Q: A serine, of the kind on which carrier domains usually hold their phosphopantetheine arm, marks this site on a carrier domain-containing protein from Actinomycetes.

The target sequence is: MDRTIHAQVLDIVREALRLDDFDPAWDFFDLGADSLTVVRIVELVRDRCGADVWITDAFDAPDVDAFAELAATRGPAADGNSAPAPVDAP

The starting minibinder, 89 residues long, is: MQTVELTVDLSDLKSFSERNFFLFVDVMIEDIAKKFNAPLEIDFDEDDKTLTFTIHRPDAQEIYDTIKRILEKGKKREGYNDYTLEILD

Here is the predicted structure of the unmutated complex.
């Protein structure tokens, strides 16, 4: 489960837009998102990635890759590196 | 102290779905108010079918610019035509 936040955001976008694959150099709206879909993506990024992002961040991003990179800087920050996953405990 | 006032006329958006437009504007404005830690008031006039959001902040230009940018992008893509956005002293 230790994918980067960047990769998690791309998976969220693919899921929300029902795409098999997409070029993250494209803008959300060029990929077919409407405003409510962008809101949902932001909410999912907050809920699943713990990233401190705003709806404005998604609307202002020049493309999906830029938003995913921003989210990666807005995650639980240093907490993401504070301990390894508890792989030795069920 | 300045006031950003957004007024949305929902009567012209029946084909767009009043629920979907209302949900987006409501969520977007609440998110912006939280981001800027600014008080938000919401008023819906059922007779005129208008929704008015009011945000109070001493330096409202950034909030105004943010709301305008988002709504104009949606207007281009989704066809909203009836909103008024003002800074009031």
């Amino acid at each position: 489960m230790d994918r980067t936040i960047h990769a998690q955001v791309l998976d969220i976008v693919r899921e929300a837009l029902r795409l098999d694959d997409f070029d993250p150099a494209w803008d959300f709206f060029d990929l077919g998102a409407d405003s409510l879909t962008v809101v949902r993506i932001v909410e999912l990024v907050r809920d699943r990635c713990g990233a401190d992002v705003w709806i404005t961040d998604a609307f202002d991003a020049p493309d999906v890759d830029a938003f995913a990179e921003l989210a990666a800087t807005r995650g639980p920050a240093a907490d993401g590196n504070s301990a390894p996953a508890p792989v030795d405990a069920p | 102290m300045q006031t950003v006032e957004l007024t949305v006329d929902l009567s012209d958006l029946k084909s767009f779905s009043e629920r979907n437009f209302f949900l987006f504007v409501d969520v977007m404005i609440e998110d912006i108010a939280k981001k800027f830690n600014a008080p938000l008031e919401i008023d819906f006039d059922e007779d005129d079918k208008t929704l008015t959001f009011t945000i109070h902040r001493p330096d409202a230009q950034e909030i105004y610019d943010t709301i305008k940018r988002i709504l104009e992008k949606g207007k281009k893509r989704e066809g909203y035509n009836d909103y008024t956005l003002e800074i009031l002293d």

How do they meet?

A: No binder here has been made or tested; structures and binding effects alike are predictions. Binder helices 1 and 2 cover that serine, target S35, and the hydrophobic target residues L36, V39 and F59. Each design is compared with the template, the best design so far. Edited residues are always the binder's.

Q: F24, in helix 1, rests against target S35, L36, V39 and F59. Does F24->L send binding up, down or flat?

A: Down, in the prediction. L24 reaches only target S35, so leucine is probably too small to span the patch the ring covers.

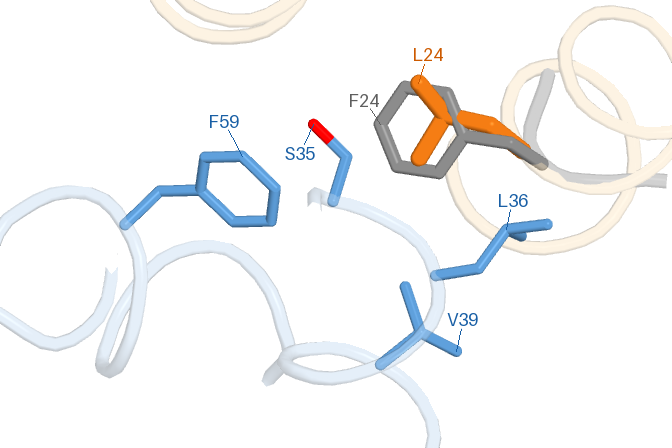
F24->L beside target S35, L36, V39 and F59, with the old side chain gray, the new orange and target residues blue. Dashes in these pictures mark polar contacts in a single prediction; the text counts only contacts that most of the models share.

Q: L23 grazes target L36, and F24 covers that patch. In helix 2, K73 touches target F29 and F59, and R77 target F29 and D30. Do L23->N, F24->Y, K73->E and R77->K reduce affinity?

A: Yes, predicted affinity falls sharply. No reliable binding pose emerges, so no single edit can be blamed.

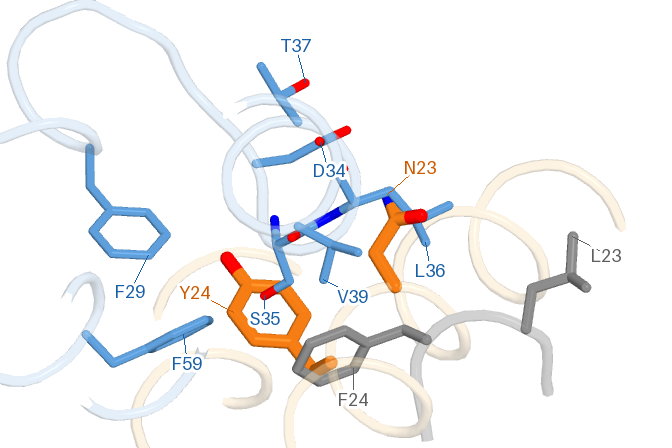
F24->Y and L23->N, overlaid on the earlier pose, near target S35, L36, V39 and F59.

Q: G74, in helix 2, only brushes target S35. Can G74->V out-bind the template?

A: Yes, it is predicted to. V74 presses against target S35 and F59, probably filling space that glycine leaves empty, and binder K73 gains a salt bridge to target D27. This becomes the template.

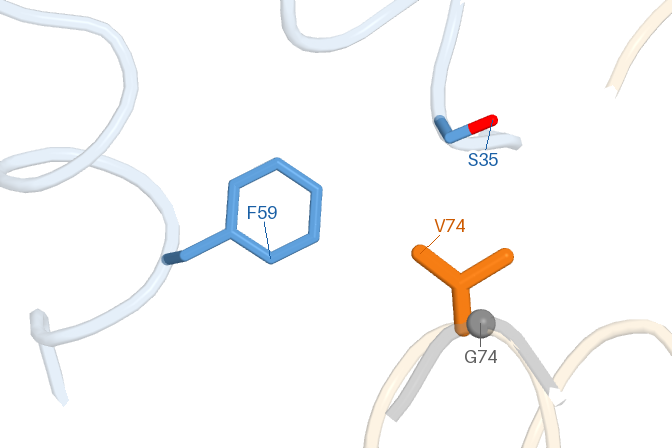
G74->V beside target S35 and F59, with the old binder overlaid on the new pose.

Q: Besides those contacts, R77 pairs with target D30 and E78 hydrogen-bonds to target S35. How does a design with K73->L, V74->W, R77->L and E78->Q compare?

A: It is modelled to bind far more weakly, with no dependable pose. Lost salt bridges or crowding by tryptophan could each contribute.

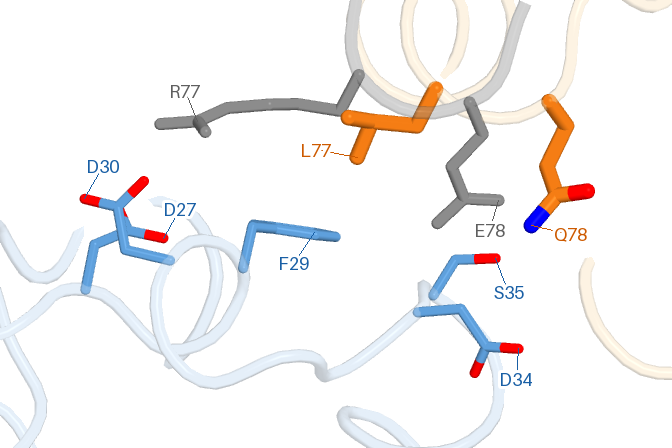
R77->L and E78->Q, overlaid on the earlier pose, near target F29, D30, D34 and S35.

Q: In helix 2, T66 touches target T56, and R77 target F29 and D30. True or false: T66->A with R77->E boosts affinity.

A: True, predicted affinity rises, and both edits are kept. A66 hardly reaches target T56, while E77 stays on target F29 but faces the like charges of target D27 and D30. Binder K73 regains contact with target F59, yet the contacts don't clearly explain the gain.

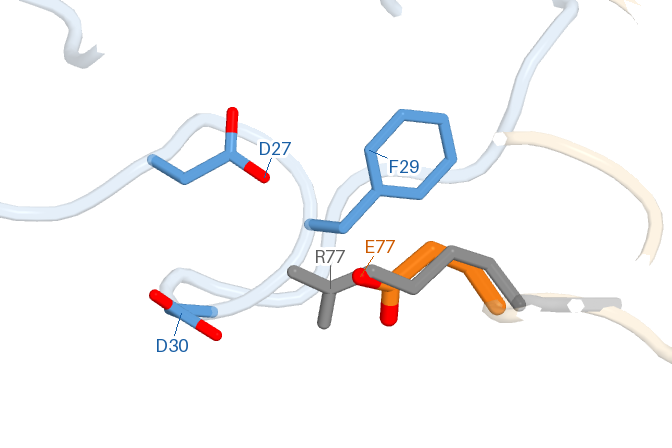
R77->E beside target D27, F29 and D30.

Q: I67, in helix 2, has no lasting target contact. Up, down or flat for I67->V?

A: Flat, as computed. Valine doesn't engage the target either, and I67 stays.

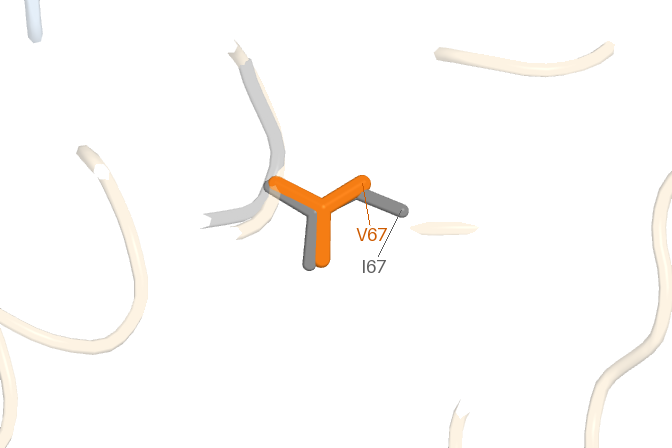
I67->V, with no target residue close enough to show.

Q: In helix 1, F24 covers its patch, D31 meets target R46 and I55, and K35 target W54 and T56. A66 skims target T56. Do F24->Q, D31->W, K35->L and A66->K reduce affinity?

A: Yes, a large loss is predicted, and the pose is uncertain. Giving up a ring, a salt bridge and hydrogen bonds together is probably too much.

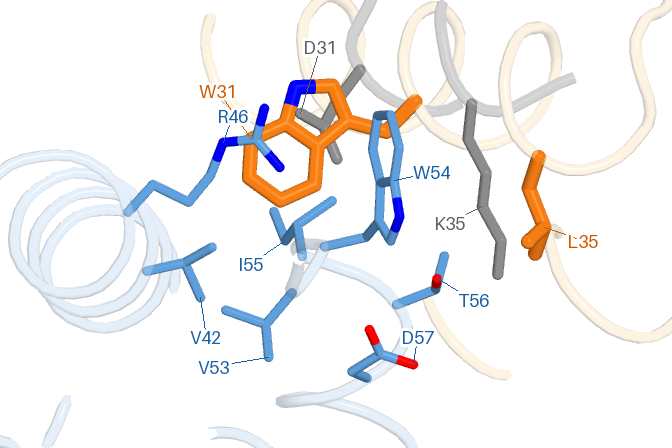
D31->W and K35->L near target R46, W54, I55 and T56.

Q: V27, in helix 1, leans on target V39. Can V27->Y out-bind the template?

A: No, the prediction is a tie. Y27 and binder L23 both gain contact with target L36, to no evident benefit, so V27 stays.

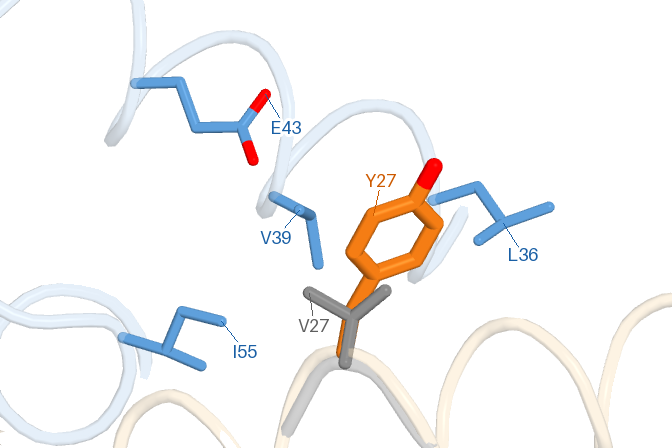
V27->Y beside target L36, V39, E43 and I55.

Q: I70, in helix 2, sits against target T56 and F59. How does I70->V compare?

A: It is expected to bind much as the template does. Valine keeps both contacts, suggesting the extra methyl group matters little. The template is unchanged.

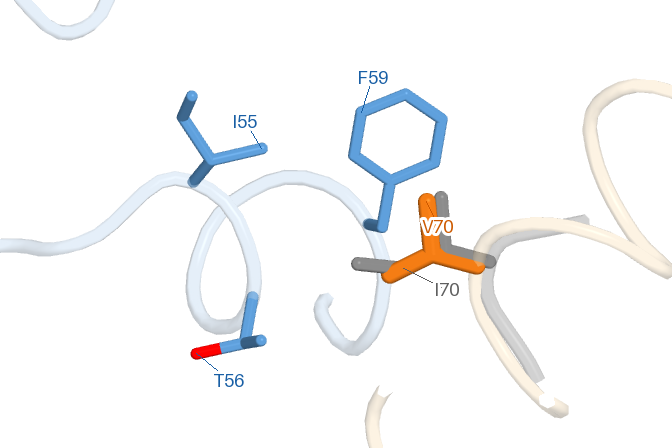
I70->V beside target I55, T56 and F59.

Q: K35 lies on target W54 and hydrogen-bonds to target T56, while V74 touches target F59. True or false: K35->T with V74->W boosts affinity.

A: False; predicted affinity drops steeply, with no trustworthy pose. Both designs containing W74 fare badly, which suggests crowding, though neither isolates it.

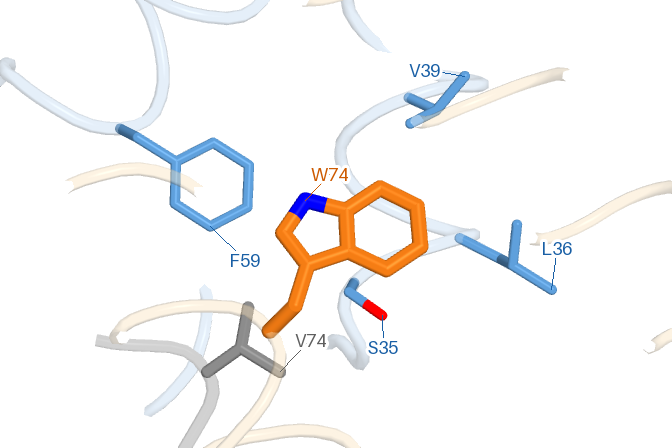
V74->W, overlaid on the earlier pose, near target S35, L36, V39 and F59.

Q: N20, in helix 1, touches target L36, A66 skims target T56, R69 pairs with target D60, and E77 rests on target F29. Up, down or flat for N20->F, A66->P, R69->I and E77->D?

A: Far down, by prediction, and the binder can't be placed reliably. Proline may distort helix 2, and isoleucine cannot keep the salt bridge.

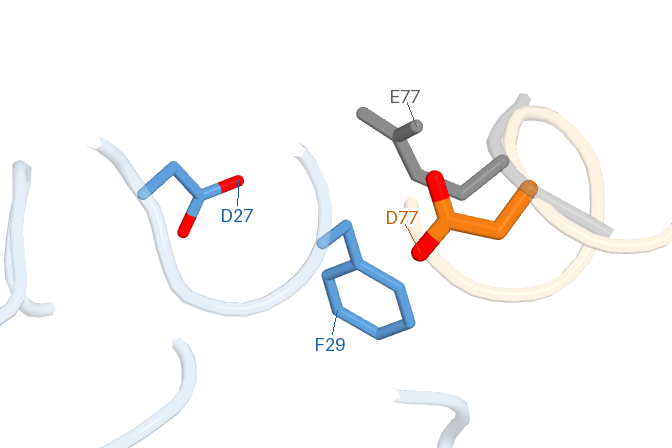
E77->D, overlaid on the earlier pose, near target D27 and F29.

Q: F22, in helix 1, makes no steady target contact, and E77 lies near target D27 and D30. Do F22->V and E77->K reduce affinity?

A: No, predicted affinity seems steady. K77 forms a salt bridge to target D30, but binder K73 leaves target F59, perhaps offsetting it. The template stands.

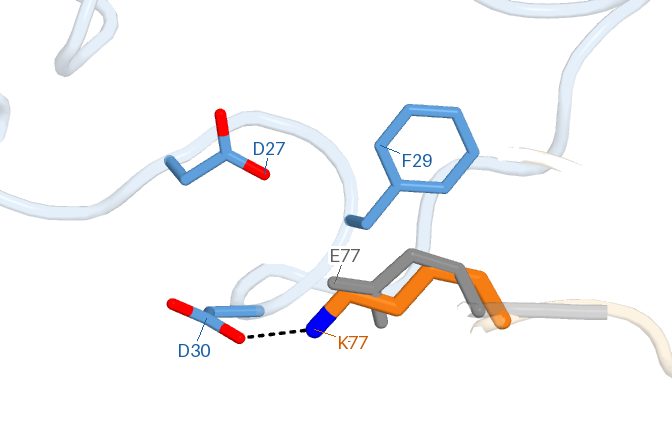
E77->K beside target D27, F29 and D30.

Q: Like F22, the strand residues D43 and K49 and the loop residue N81 lack steady target contacts. Can F22->V, D43->V, K49->G and N81->D together out-bind the template?

A: Yes, in the prediction they can, and all four are carried forward. None of the new residues engages the target, so contacts don't explain it. An effect on the binder's own fold is possible.

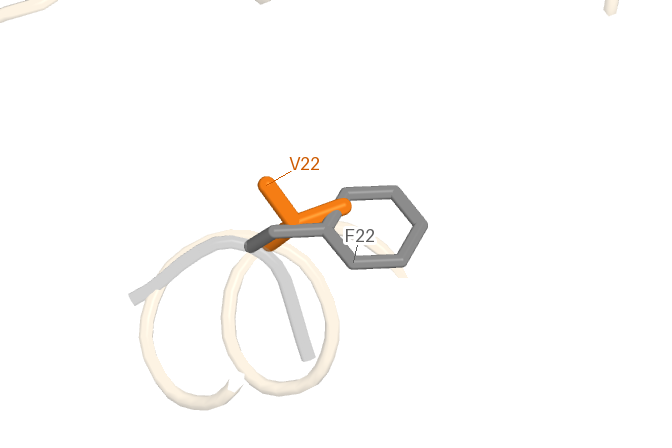
F22->V, with no target residue close enough to show.

Q: F24 and K73 both touch target F59, among other neighbors. How does F24->Y with K73->R compare?

A: It is modelled to bind far more weakly. Both new residues keep their other partners but lose target F59. Tyrosine's hydroxyl may suit this hydrophobic patch poorly, though arginine could share the blame.

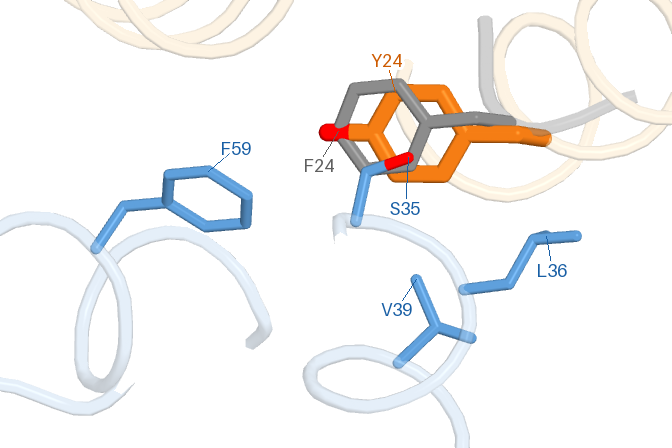
F24->Y beside target S35, L36, V39 and F59.

Q: D31 pairs with target R46, A66 skims target T56, K73 pairs with target D27, and E78 hydrogen-bonds to target S35. True or false: D31->E, A66->S, K73->G and E78->K boost affinity.

A: False; computed affinity falls a long way, and no clear pose remains. Glycine may loosen helix 2, and lysine cannot accept hydrogen bonds as glutamate does.

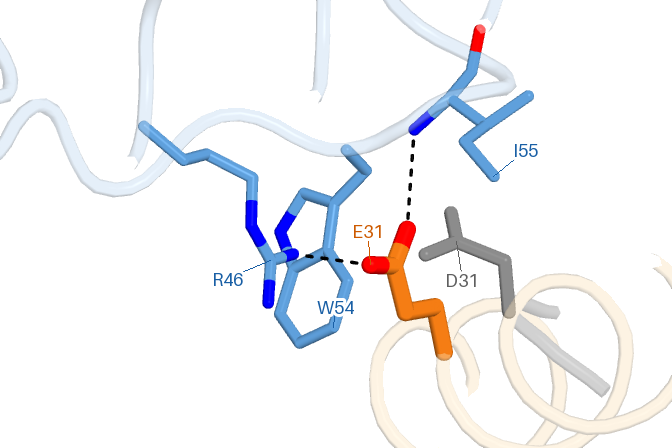
D31->E beside target R46, W54 and I55.

Q: V27 still touches target V39 in the current template. Up, down or flat for V27->Y here?

A: Flat again, as predicted. The ring adds target L36, but extra bulk seems merely tolerated, and V27 stays.

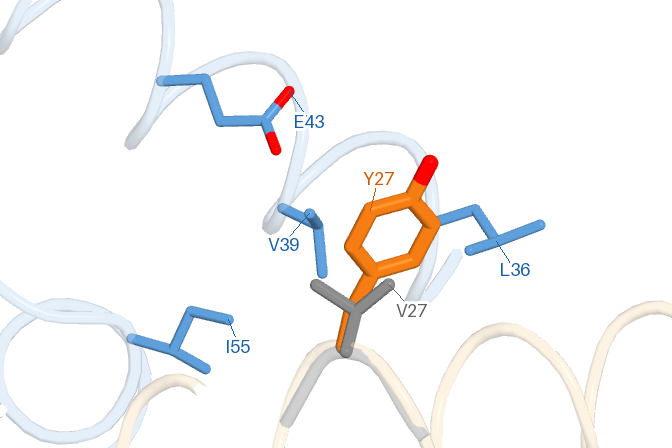
V27->Y near target L36, V39, E43 and I55.

Q: E41, in strand 2, has no regular contact with the target. Does E41->S reduce affinity?

A: No, modelled affinity holds level, probably because serine also stays clear of the interface. The edit isn't kept.

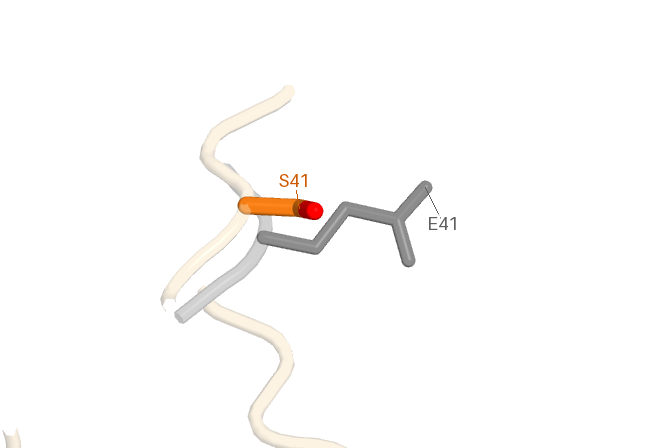
E41->S, with no target residue close enough to show.

Q: D31 and R69 pair with target R46 and D60, E77 touches target F29, and E78 holds target S35. Can D31->N, R69->E, E77->L and E78->Q out-bind the template?

A: No, the design is predicted to fall far short, without a settled pose. A likely reason is that neither salt bridge can survive, and E69 may repel target D60.

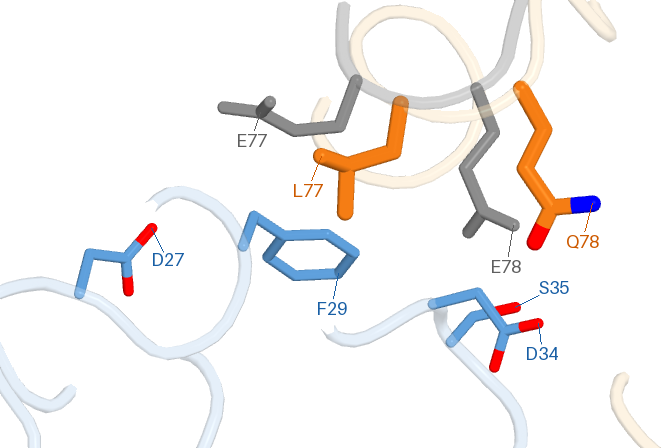
E78->Q and E77->L, overlaid on the earlier pose, near target D27, F29, D34 and S35.

Q: F24 and I70 both meet target F59, D31 pairs with target R46, and A66 skims target T56. How does a design with F24->Y, D31->N, A66->V and I70->L compare?

A: Its predicted binding is much weaker, and its placement is unclear. Every design with Y24 or N31 fares badly, but always alongside other edits.

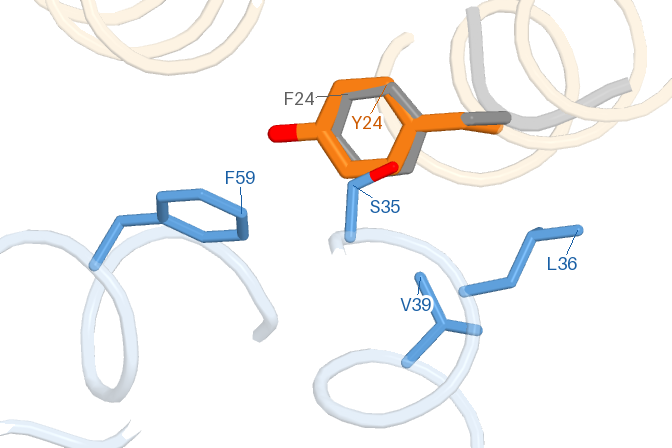
F24->Y, overlaid on the earlier pose, near target S35, L36, V39 and F59.

Q: Which design is best overall?

A: The template carrying F22->V, D43->V, K49->G, T66->A, G74->V, R77->E and N81->D. It is predicted to bind far better than the start, with a confidently modelled interface.

Its sequence is: MQTVELTVDLSDLKSFSERNFVLFVDVMIEDIAKKFNAPLEIVFDEDDGTLTFTIHRPDAQEIYDAIKRILEKVKKEEGYDDYTLEILD

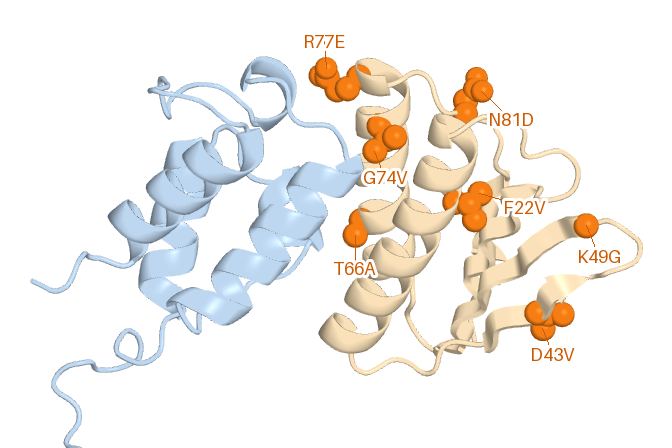
The final complex, with the target pale blue, the binder pale orange and side chains that differ from the start as orange spheres.

Q: What does this target want from a binder?

A: The predictions favor snug hydrophobic contact around target F59. That means phenylalanine at binder position 24, which also covers target S35, L36 and V39, valine rather than glycine at 74, and isoleucine or valine at 70.

Around that center, the favored designs keep a set of polar contacts, though none is tested alone. Binder D31 pairs with target R46 and hydrogen-bonds to the backbone of target I55. Binder K35 meets target W54 and T56, binder R69 and K73 pair with target D60 and D27, and binder E78 hydrogen-bonds to target S35.

Binder position 27 accepts valine or tyrosine, 77 tolerates either charge, and edits away from the interface can help. The predictions argue against leucine at 24 and, less certainly because the edits come in groups, against tyrosine at 24, tryptophan at 74 and stripping several polar contacts at once.